# Shaping a nanobody around a phenylalanine on a response regulator

A phenylalanine on one of the target's helices presents its ring to the binder, flanked by a leucine, an asparagine and nearby loops bearing glycines and acidic side chains. The target is a bacterial response regulatory domain-containing protein, and the binder is a nanobody.

Target sequence: MYRILIVDDNFENRQLLAEILREIAECDFAANGLEAVNAYNLSIKKNPYNLILLDIEMPGINGLEILKKIRESEKTAGIRLGEGVPIIIVTAYEKRFLEAFNYGCDDYVLKPIDPDILVKKIEQKMRI

Starting nanobody: QVQLQESGGGLVQAGGSLRLSCAASGITIENLLLAWYRQTPGKQRERIAIINRFGRAKYVDSVKGRFTISRDDAKNTMYLQMNSLIPEDTAVYYCNLILIRNGRLTEFWGRGTQVTVSS

A model of the two together, with the target as the first chain:
């Protein structure tokens, strides 16, 4: 079972994603940037996440800043560029991927979520 | 003024290899998103490879495993290594730099270099 952090401020979205992934992952949740960064930082000391799903279009929350902060925490912890936790963004717009990719995300999924596409992309990013 | 100069194109036999280069001036490529596009006559340009500021790359399925995008920020140059070329790879290849500032994307384009793969 993989460990996945789901970052989304919407309770129903988090539950939908967790249900889609129930066969392959144990999911933790963060509703905002502070929760996401804290959960990530705690995980690297004990039981690291295998992947982060980050909704980049949370109202009132800058999802790109969350991505940047996670990557900065990895740099501070001595994790090499490109060797950090896989991050897939969830977005309504493909063009948001280009910006997020340059800030260090690894892939994207478009809303509305297609369960088969989501699982396929997660499995492609999972390292053994 | 920003200028991008592609080089390394030309005629090659099927199964052969080419290495394209894109030298930038008037802008520093460090921290930019970089891409290669190609275009055949009558079709829209297609992004075939993209590499982020950390050196991580993504490819379209038609070139995955055969093409490799890379960057040398010290030389202000990006590259496309093209192996196992097939006639369907014949196109004009363009380098592309993407500057992201205040959530706005600004793209810079090279003039293109022709790659022709003969059977």
């Amino acid at each position: 079972m993989y460990r996945i952090l789901i970052v989304d401020d919407n309770f129903e979205n988090r539950q939908l994603l967790a249900e889609i992934l129930r066969e392959i992952a144990e999911c933790d949740f963060a509703a905002n940037g502070l929760e996401a960064v804290n959960a990530y930082n705690l995980s690297i000391k004990k039981n690291p996440y295998n992947l982060i799903l980050l909704d980049i279009e949370m109202p009132g929350i800058n999802g790109l800043e969350i991505l940047k902060k996670i990557r900065e925490s990895e740099k501070t912890a001595g994790i090499r560029l490109g060797e950090g936790v896989p991050i897939i963004i969830v977005t309504a717009y493909e063009k948001r991927f280009l910006e997020a990719f340059n800030y260090g995300c690894d892939d994207y999924v478009l809303k509305p979520i297609d369960p088969d596409i989501l699982v396929k992309k997660i499995e492609q990013k999972m390292r053994i | 003024q920003v200028q991008l100069q592609e080089s390394g194109g030309g005629l090659v036999q099927a199964g052969g290899s080419l290495r394209l280069s894109c030298a930038a001036s008037g802008i520093t490529i460090e921290n930019l998103l970089l891409a290669w596009y190609r275009q055949t006559p009558g079709k829209q340009r297609e992004r075939i490879a993209i590499i982020n500021r950390f050196g991580r790359a993504k490819y379209v399925d038609s070139v995955k495993g055969r093409f490799t995008i890379s960057r040398d920020d010290a030389k202000n140059t990006m590259y496309l290594q093209m192996n196992s070329l097939i006639p369907e790879d014949t196109a004009v290849y363009y380098c592309n730099l993407i500057l992201i500032r205040n959530g706005r994307l600004t793209e810079f384009w090279g003039r293109g270099t022709q790659v022709t793969v003969s059977s």

Numbering runs sequentially along each chain, not by an antibody scheme. Nothing here was tested at the bench: structures and binding effects all come from a model.

That phenylalanine is the target's F101, initially contacted by the nanobody's L33 in CDR1 and I50, N52 and K58 in CDR2. A script chooses the mutations, always in the nanobody, and each design is compared with the current lead, the best so far.

## 1. N52Q, R53V and F54M

In CDR2, N52 hydrogen-bonds to the backbone of target F101, R53 contacts target N102, and F54 lies against target L81, Y103 and G104. Replacing them is predicted to impair binding severely. The model cannot place this nanobody reliably, so the cause stays open.

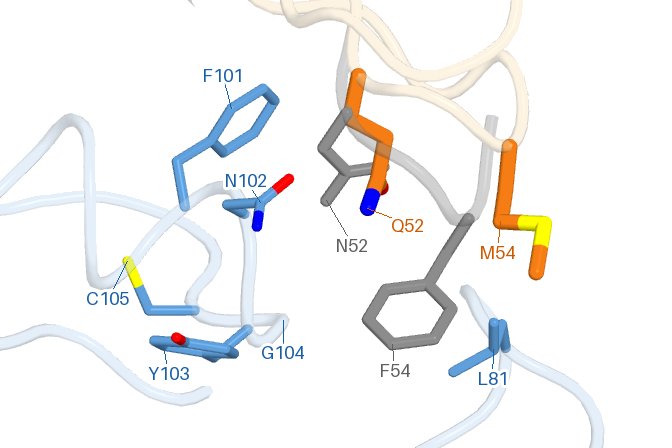
N52Q and F54M near target L81, F101 and Y103, with old side chains gray, new ones orange and target residues blue. Throughout, dashed lines are the polar contacts of just the one model drawn; the text counts only contacts that most of the models share.

## 2. I100V and L105E

In CDR3, I100 touches target E99 and N102, while L105 touches target L98. The pair is computed to be favorable and becomes the current lead.

V100 keeps E99, and E105 keeps L98. Nanobody F54 gains target R71 and a backbone hydrogen bond with target G82, R56 bonds to the target's G84 backbone, and N31 and R53 lose their bonds to target N102. Better seating of CDR2 may explain the gain, though neither mutation is isolated.

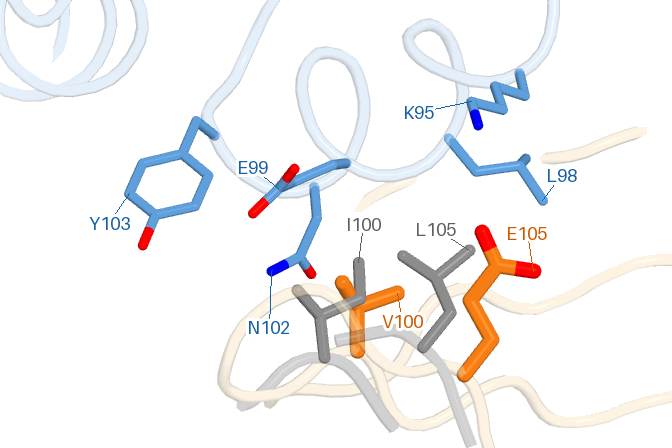
I100V and L105E beside target L98, E99 and N102.

## 3. F54L and E105L

F54 now contacts target R71, G82, Y103 and G104, and E105 meets target L98. This design is predicted to impair binding sharply. L105 retains L98, but L54 only grazes target L81, suggesting that leucine cannot fill the space the ring occupied.

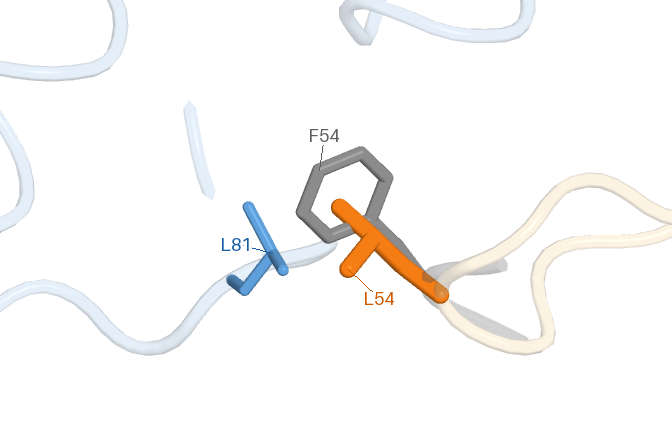
F54L beside target L81, with the old binder laid onto the new pose.

## 4. F54L, V100I and R104I

F54 sits by target R71 and G104, V100 touches target E99, and the nanobody's R104 has no steady partner. The combination is computed to be highly unfavorable. I100 adds target L98, while L54 keeps R71 but loses the backbone bond to target G82, plausibly the costlier change.

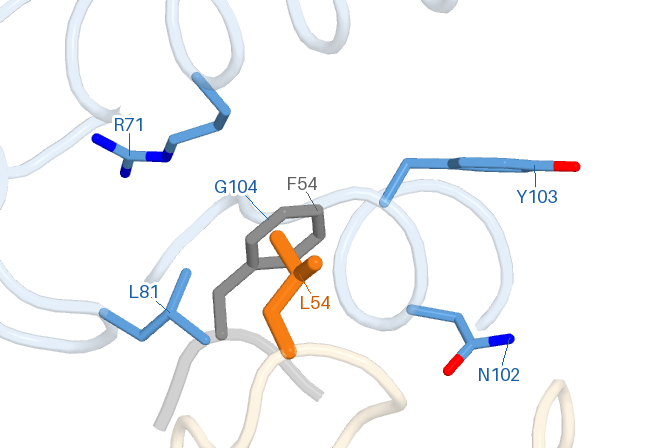
F54L near target R71, Y103 and G104.

## 5. F54L and V100L

The ring beside target R71 again becomes leucine, as does the valine against target E99. Binding is predicted to suffer greatly. L100 reaches target L98 and E99, but L54 touches only target L81. Nanobody N31 and R53 regain their bonds to target N102, as in designs 3 and 4, which apparently does not compensate.

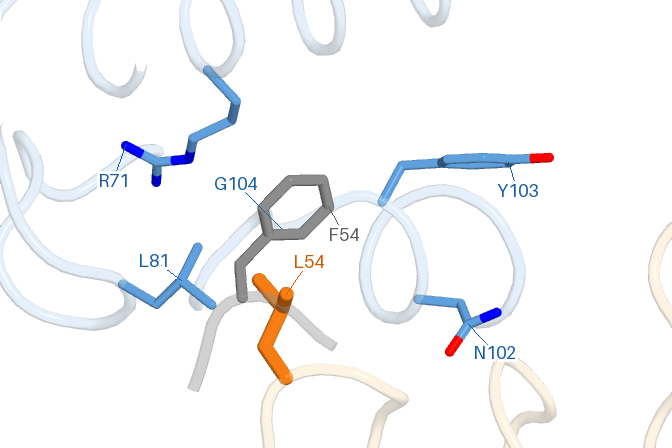
F54L among target R71, L81 and G104.

## 6. L33M and F54D

L33 nestles against target L98, F101 and N102, and F54 against target R71, Y103 and G104. The changes are computed to be strongly unfavorable. No trustworthy pose emerges, though a small, charged aspartate seems a poor substitute for a broad ring.

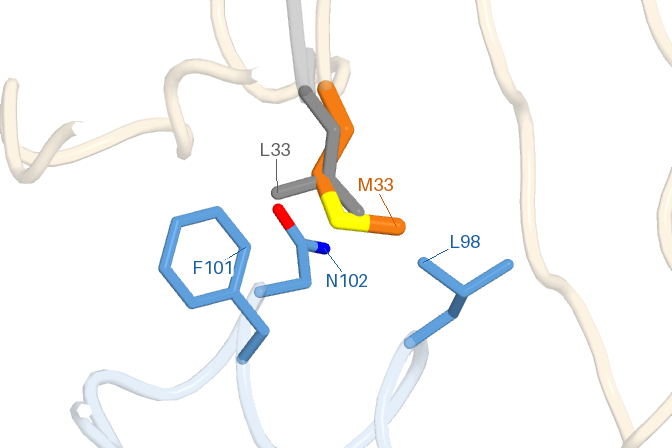
L33M beside target L98, F101 and N102.

## 7. L33Y and R56Q

L33 borders target F101. R56, despite the like charge of target R71 nearby, forms a salt bridge with target D106 and hydrogen-bonds to the target's G82 and G84 backbone. The pair is predicted to impair binding heavily. Placement becomes uncertain; tyrosine may crowd the helix, and glutamine cannot form a salt bridge.

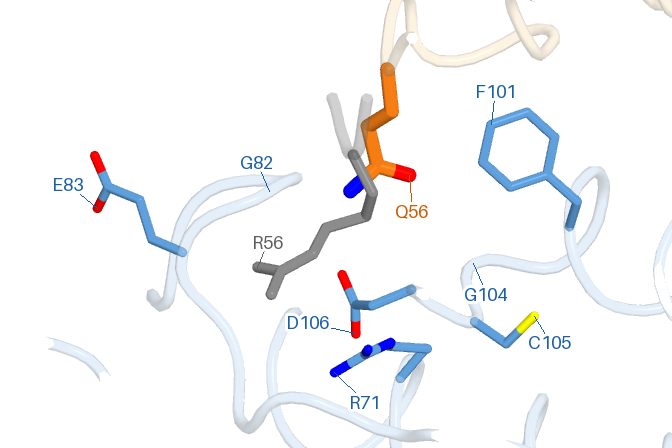
R56Q near target R71, G82 and D106.

## 8. R53Y, F54L and R56F

R53 just brushes target L81 and N102, while F54 and R56 both bond to target G82. The result is computed to be very unfavorable. There is no dependable pose to inspect, but adding rings nearby does not appear to replace the original ring and arginine.

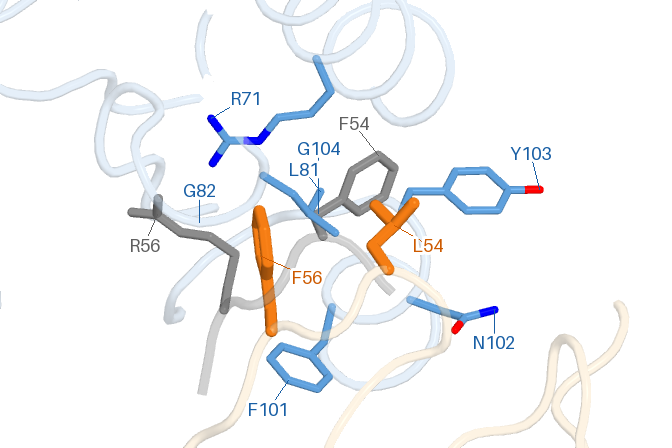
R56F and F54L near target R71, G82 and F101.

## 9. R56Y and E105D

R56 pairs with target D106, and E105 rests on target L98. A large loss of binding is predicted. The pose shifts: Y56 meets target L81, D105 forms a salt bridge with target K95, and nanobody F54 loses target R71, G82 and G104. The new charge pair seemingly cannot offset a displaced CDR2.

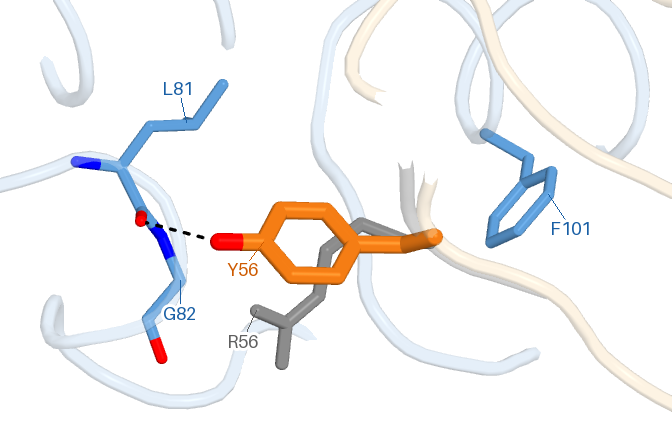
R56Y near target L81, G82 and F101, with the old binder laid onto the new pose.

## 10. N31D, F54W and R101V

N31 skims target N102, F54 lies against target R71, Y103 and G104, and the nanobody's R101 makes no lasting contact. This trio is predicted to improve binding and becomes the current lead.

W54 keeps R71, G104 and the backbone bond to target G82, while nanobody G103 gains a backbone hydrogen bond to target E99. D31 and V101 remain peripheral. Tryptophan's broad face may suit the neighboring arginine, but the credit cannot be divided.

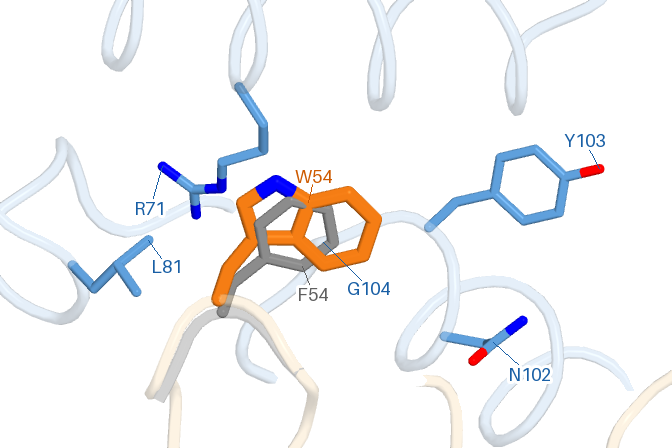
F54W beside target R71, Y103 and G104.

## 11. I51P, R53K and R56L

I51 and R53 lightly touch target F101 and N102, respectively, and R56 bridges to target D106. These mutations are computed to be deeply unfavorable. The binding pose is unresolved; leucine removes the charge, and proline may distort CDR2.

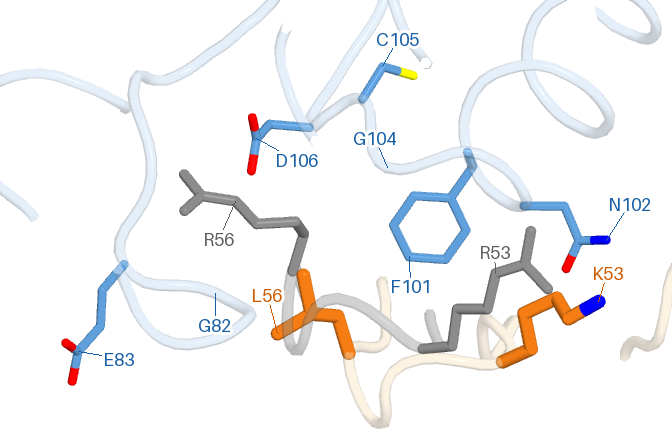
R56L and R53K near target G82, N102 and D106.

## 12. L33V and N52D

Both original residues touch target F101, with N52 also bonding to its backbone. The pair is predicted to impair binding drastically, and no convincing complex forms. Valine has less reach, and aspartate lacks asparagine's hydrogen-bond donor, so either could matter.

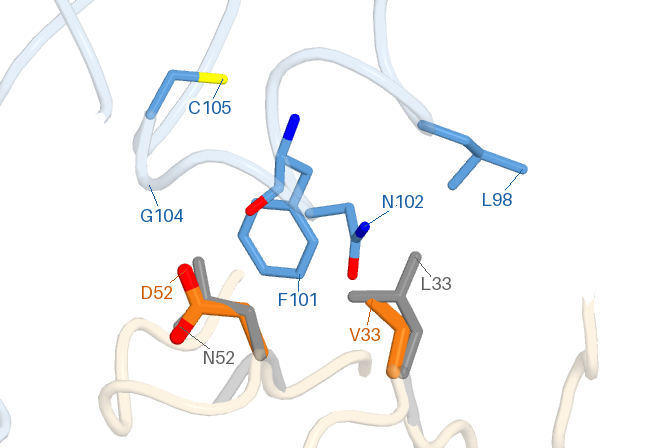
L33V and N52D near target L98, F101 and N102, with the variant laid onto the earlier design's pose.

## 13. N52L and R56N

N52 bonds to the target backbone at F101, and R56 at G82 and G84. Replacing both is computed to be markedly unfavorable. The model settles on no clear arrangement, perhaps because leucine's side chain cannot hydrogen-bond and asparagine is short and uncharged.

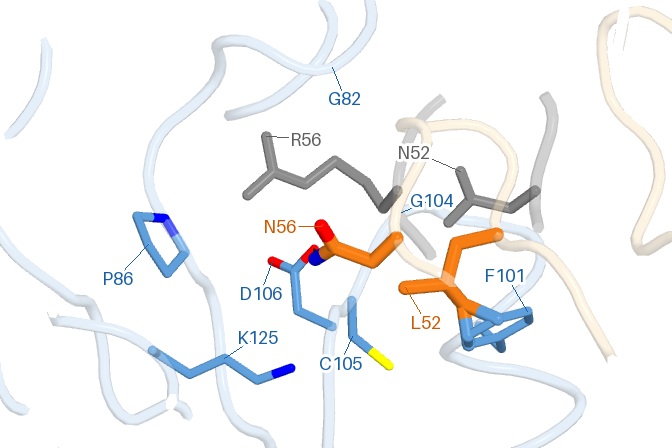
R56N and N52L near target G82, F101 and D106.

## 14. R56K and R104I

R56 links target G82, G84 and D106, while the nanobody's R104 has no stable contact. Binding is predicted to weaken greatly.

K56 keeps the D106 salt bridge and touches target F101, but the bonds to the glycines disappear. Nanobody W54 also loses its G82 bond, and D61 its salt bridge with target K120. Charge alone seems insufficient without arginine's branched hydrogen-bonding tip, although R104I could contribute.

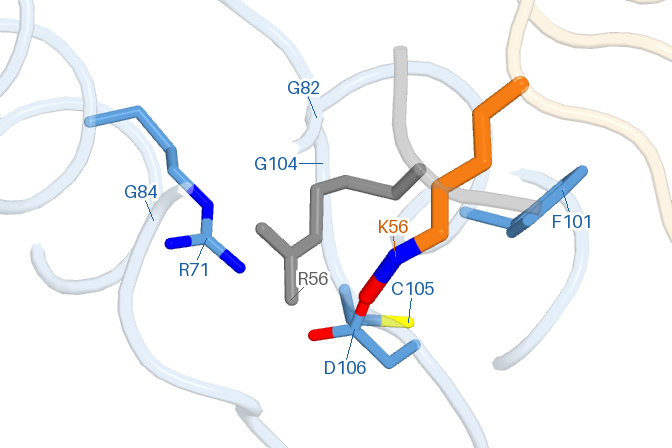
R56K beside target G82, G84 and D106.

## 15. D31T, L33F and I50V

D31 grazes target N102, while L33 and I50 press against target F101. The set is computed to be severely unfavorable. With the pose in doubt, a disturbed fit around that ring is only a guess.

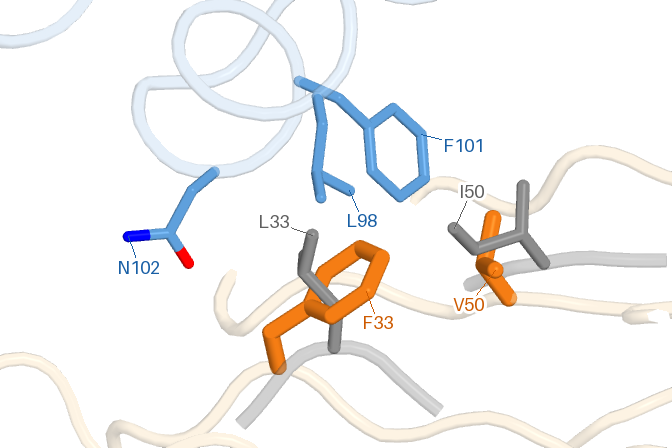
L33F and I50V near target L98, F101 and N102.

## 16. E30K, L34P and W54Y

In CDR1, E30 and L34 have no steady target partners, while W54 contacts target R71, G82 and G104. Predicted binding is essentially unchanged, so the current lead stays. Y54 preserves those contacts and adds target Y103, though nanobody L33 loses target L98. Another aromatic ring appears able to serve here.

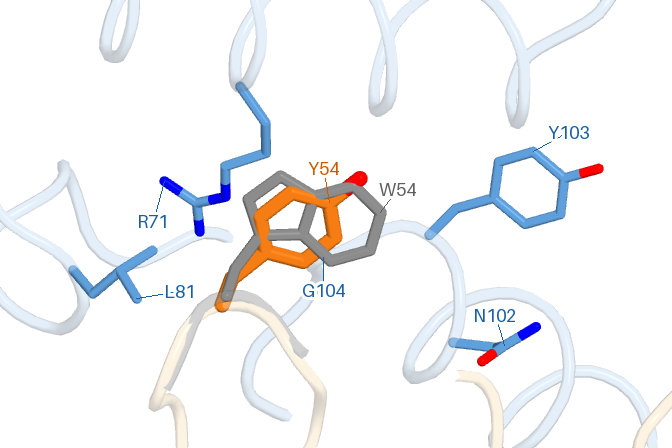
W54Y beside target R71, Y103 and G104.

## 17. I50S, I51T and R56K

I50 lies against target F101, I51 brushes it, and R56 holds target G82, G84 and D106. This design is predicted to impair binding substantially, with no reliable placement. Smaller polar residues may cover the ring poorly, and lysine again lacks arginine's tip.

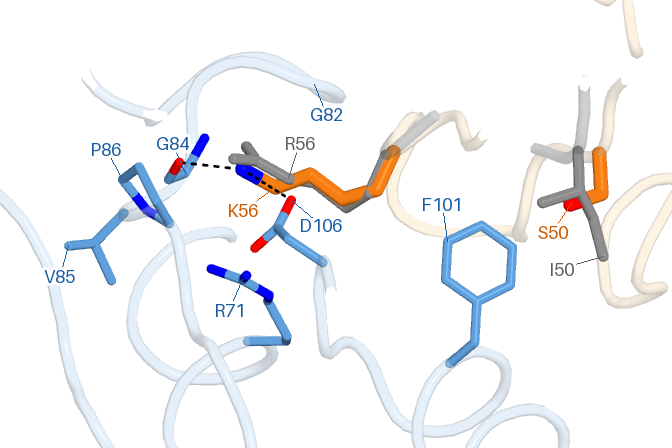
R56K and I50S near target G82, F101 and D106.

## 18. D31L, L33Y and N52Q

D31 sits at the edge of target N102, and L33 and N52 flank target F101. The mutations are computed to be strongly unfavorable. The pose is too uncertain to explain why, though larger neighbors could crowd the ring.

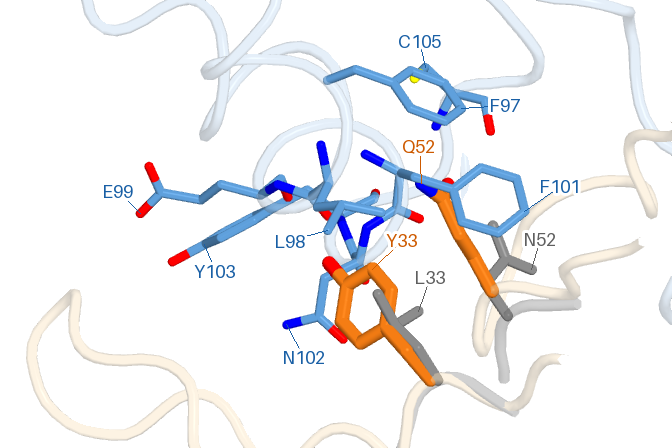
L33Y and N52Q near target L98, F101 and N102, with the variant laid onto the earlier design's pose.

## What the predictions favor

Design 10 is the best overall, carrying I100V, L105E, N31D, F54W and R101V. It has a confidently modelled interface and is predicted to bind far better than the start.

Final nanobody: QVQLQESGGGLVQAGGSLRLSCAASGITIEDLLLAWYRQTPGKQRERIAIINRWGRAKYVDSVKGRFTISRDDAKNTMYLQMNSLIPEDTAVYYCNLILVVNGRETEFWGRGTQVTVSS

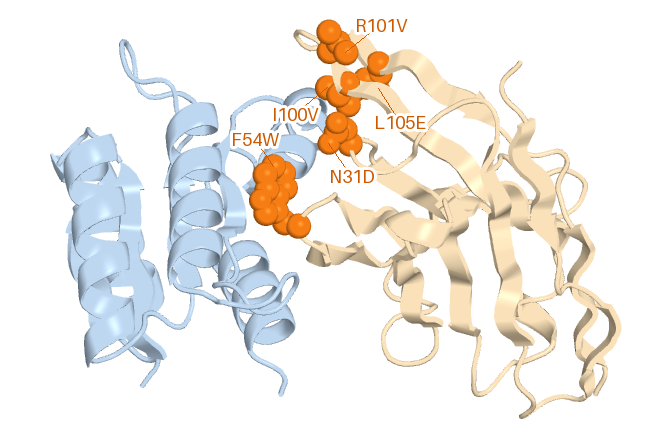
The final complex, with the target pale blue, the binder pale orange and side chains that differ from the start as orange spheres.

Around target F101, the predictions favor aliphatic L33 and I50, with N52 bonding to the backbone. They favor an aromatic residue at nanobody position 54, against target R71 and G104, and arginine at 56 to join target D106 with the G82 and G84 backbone. Nanobody K58 and D61 supply opposite charges for target D107 and K120, while V100, G103 and E105 meet the helix around target L98 and E99.

Since mutations always came in groups, these preferences are inferences. They argue against nonaromatic side chains at 54, replacing R56 even with lysine, and altering the size or polarity of L33, I50 and N52 around the target's phenylalanine.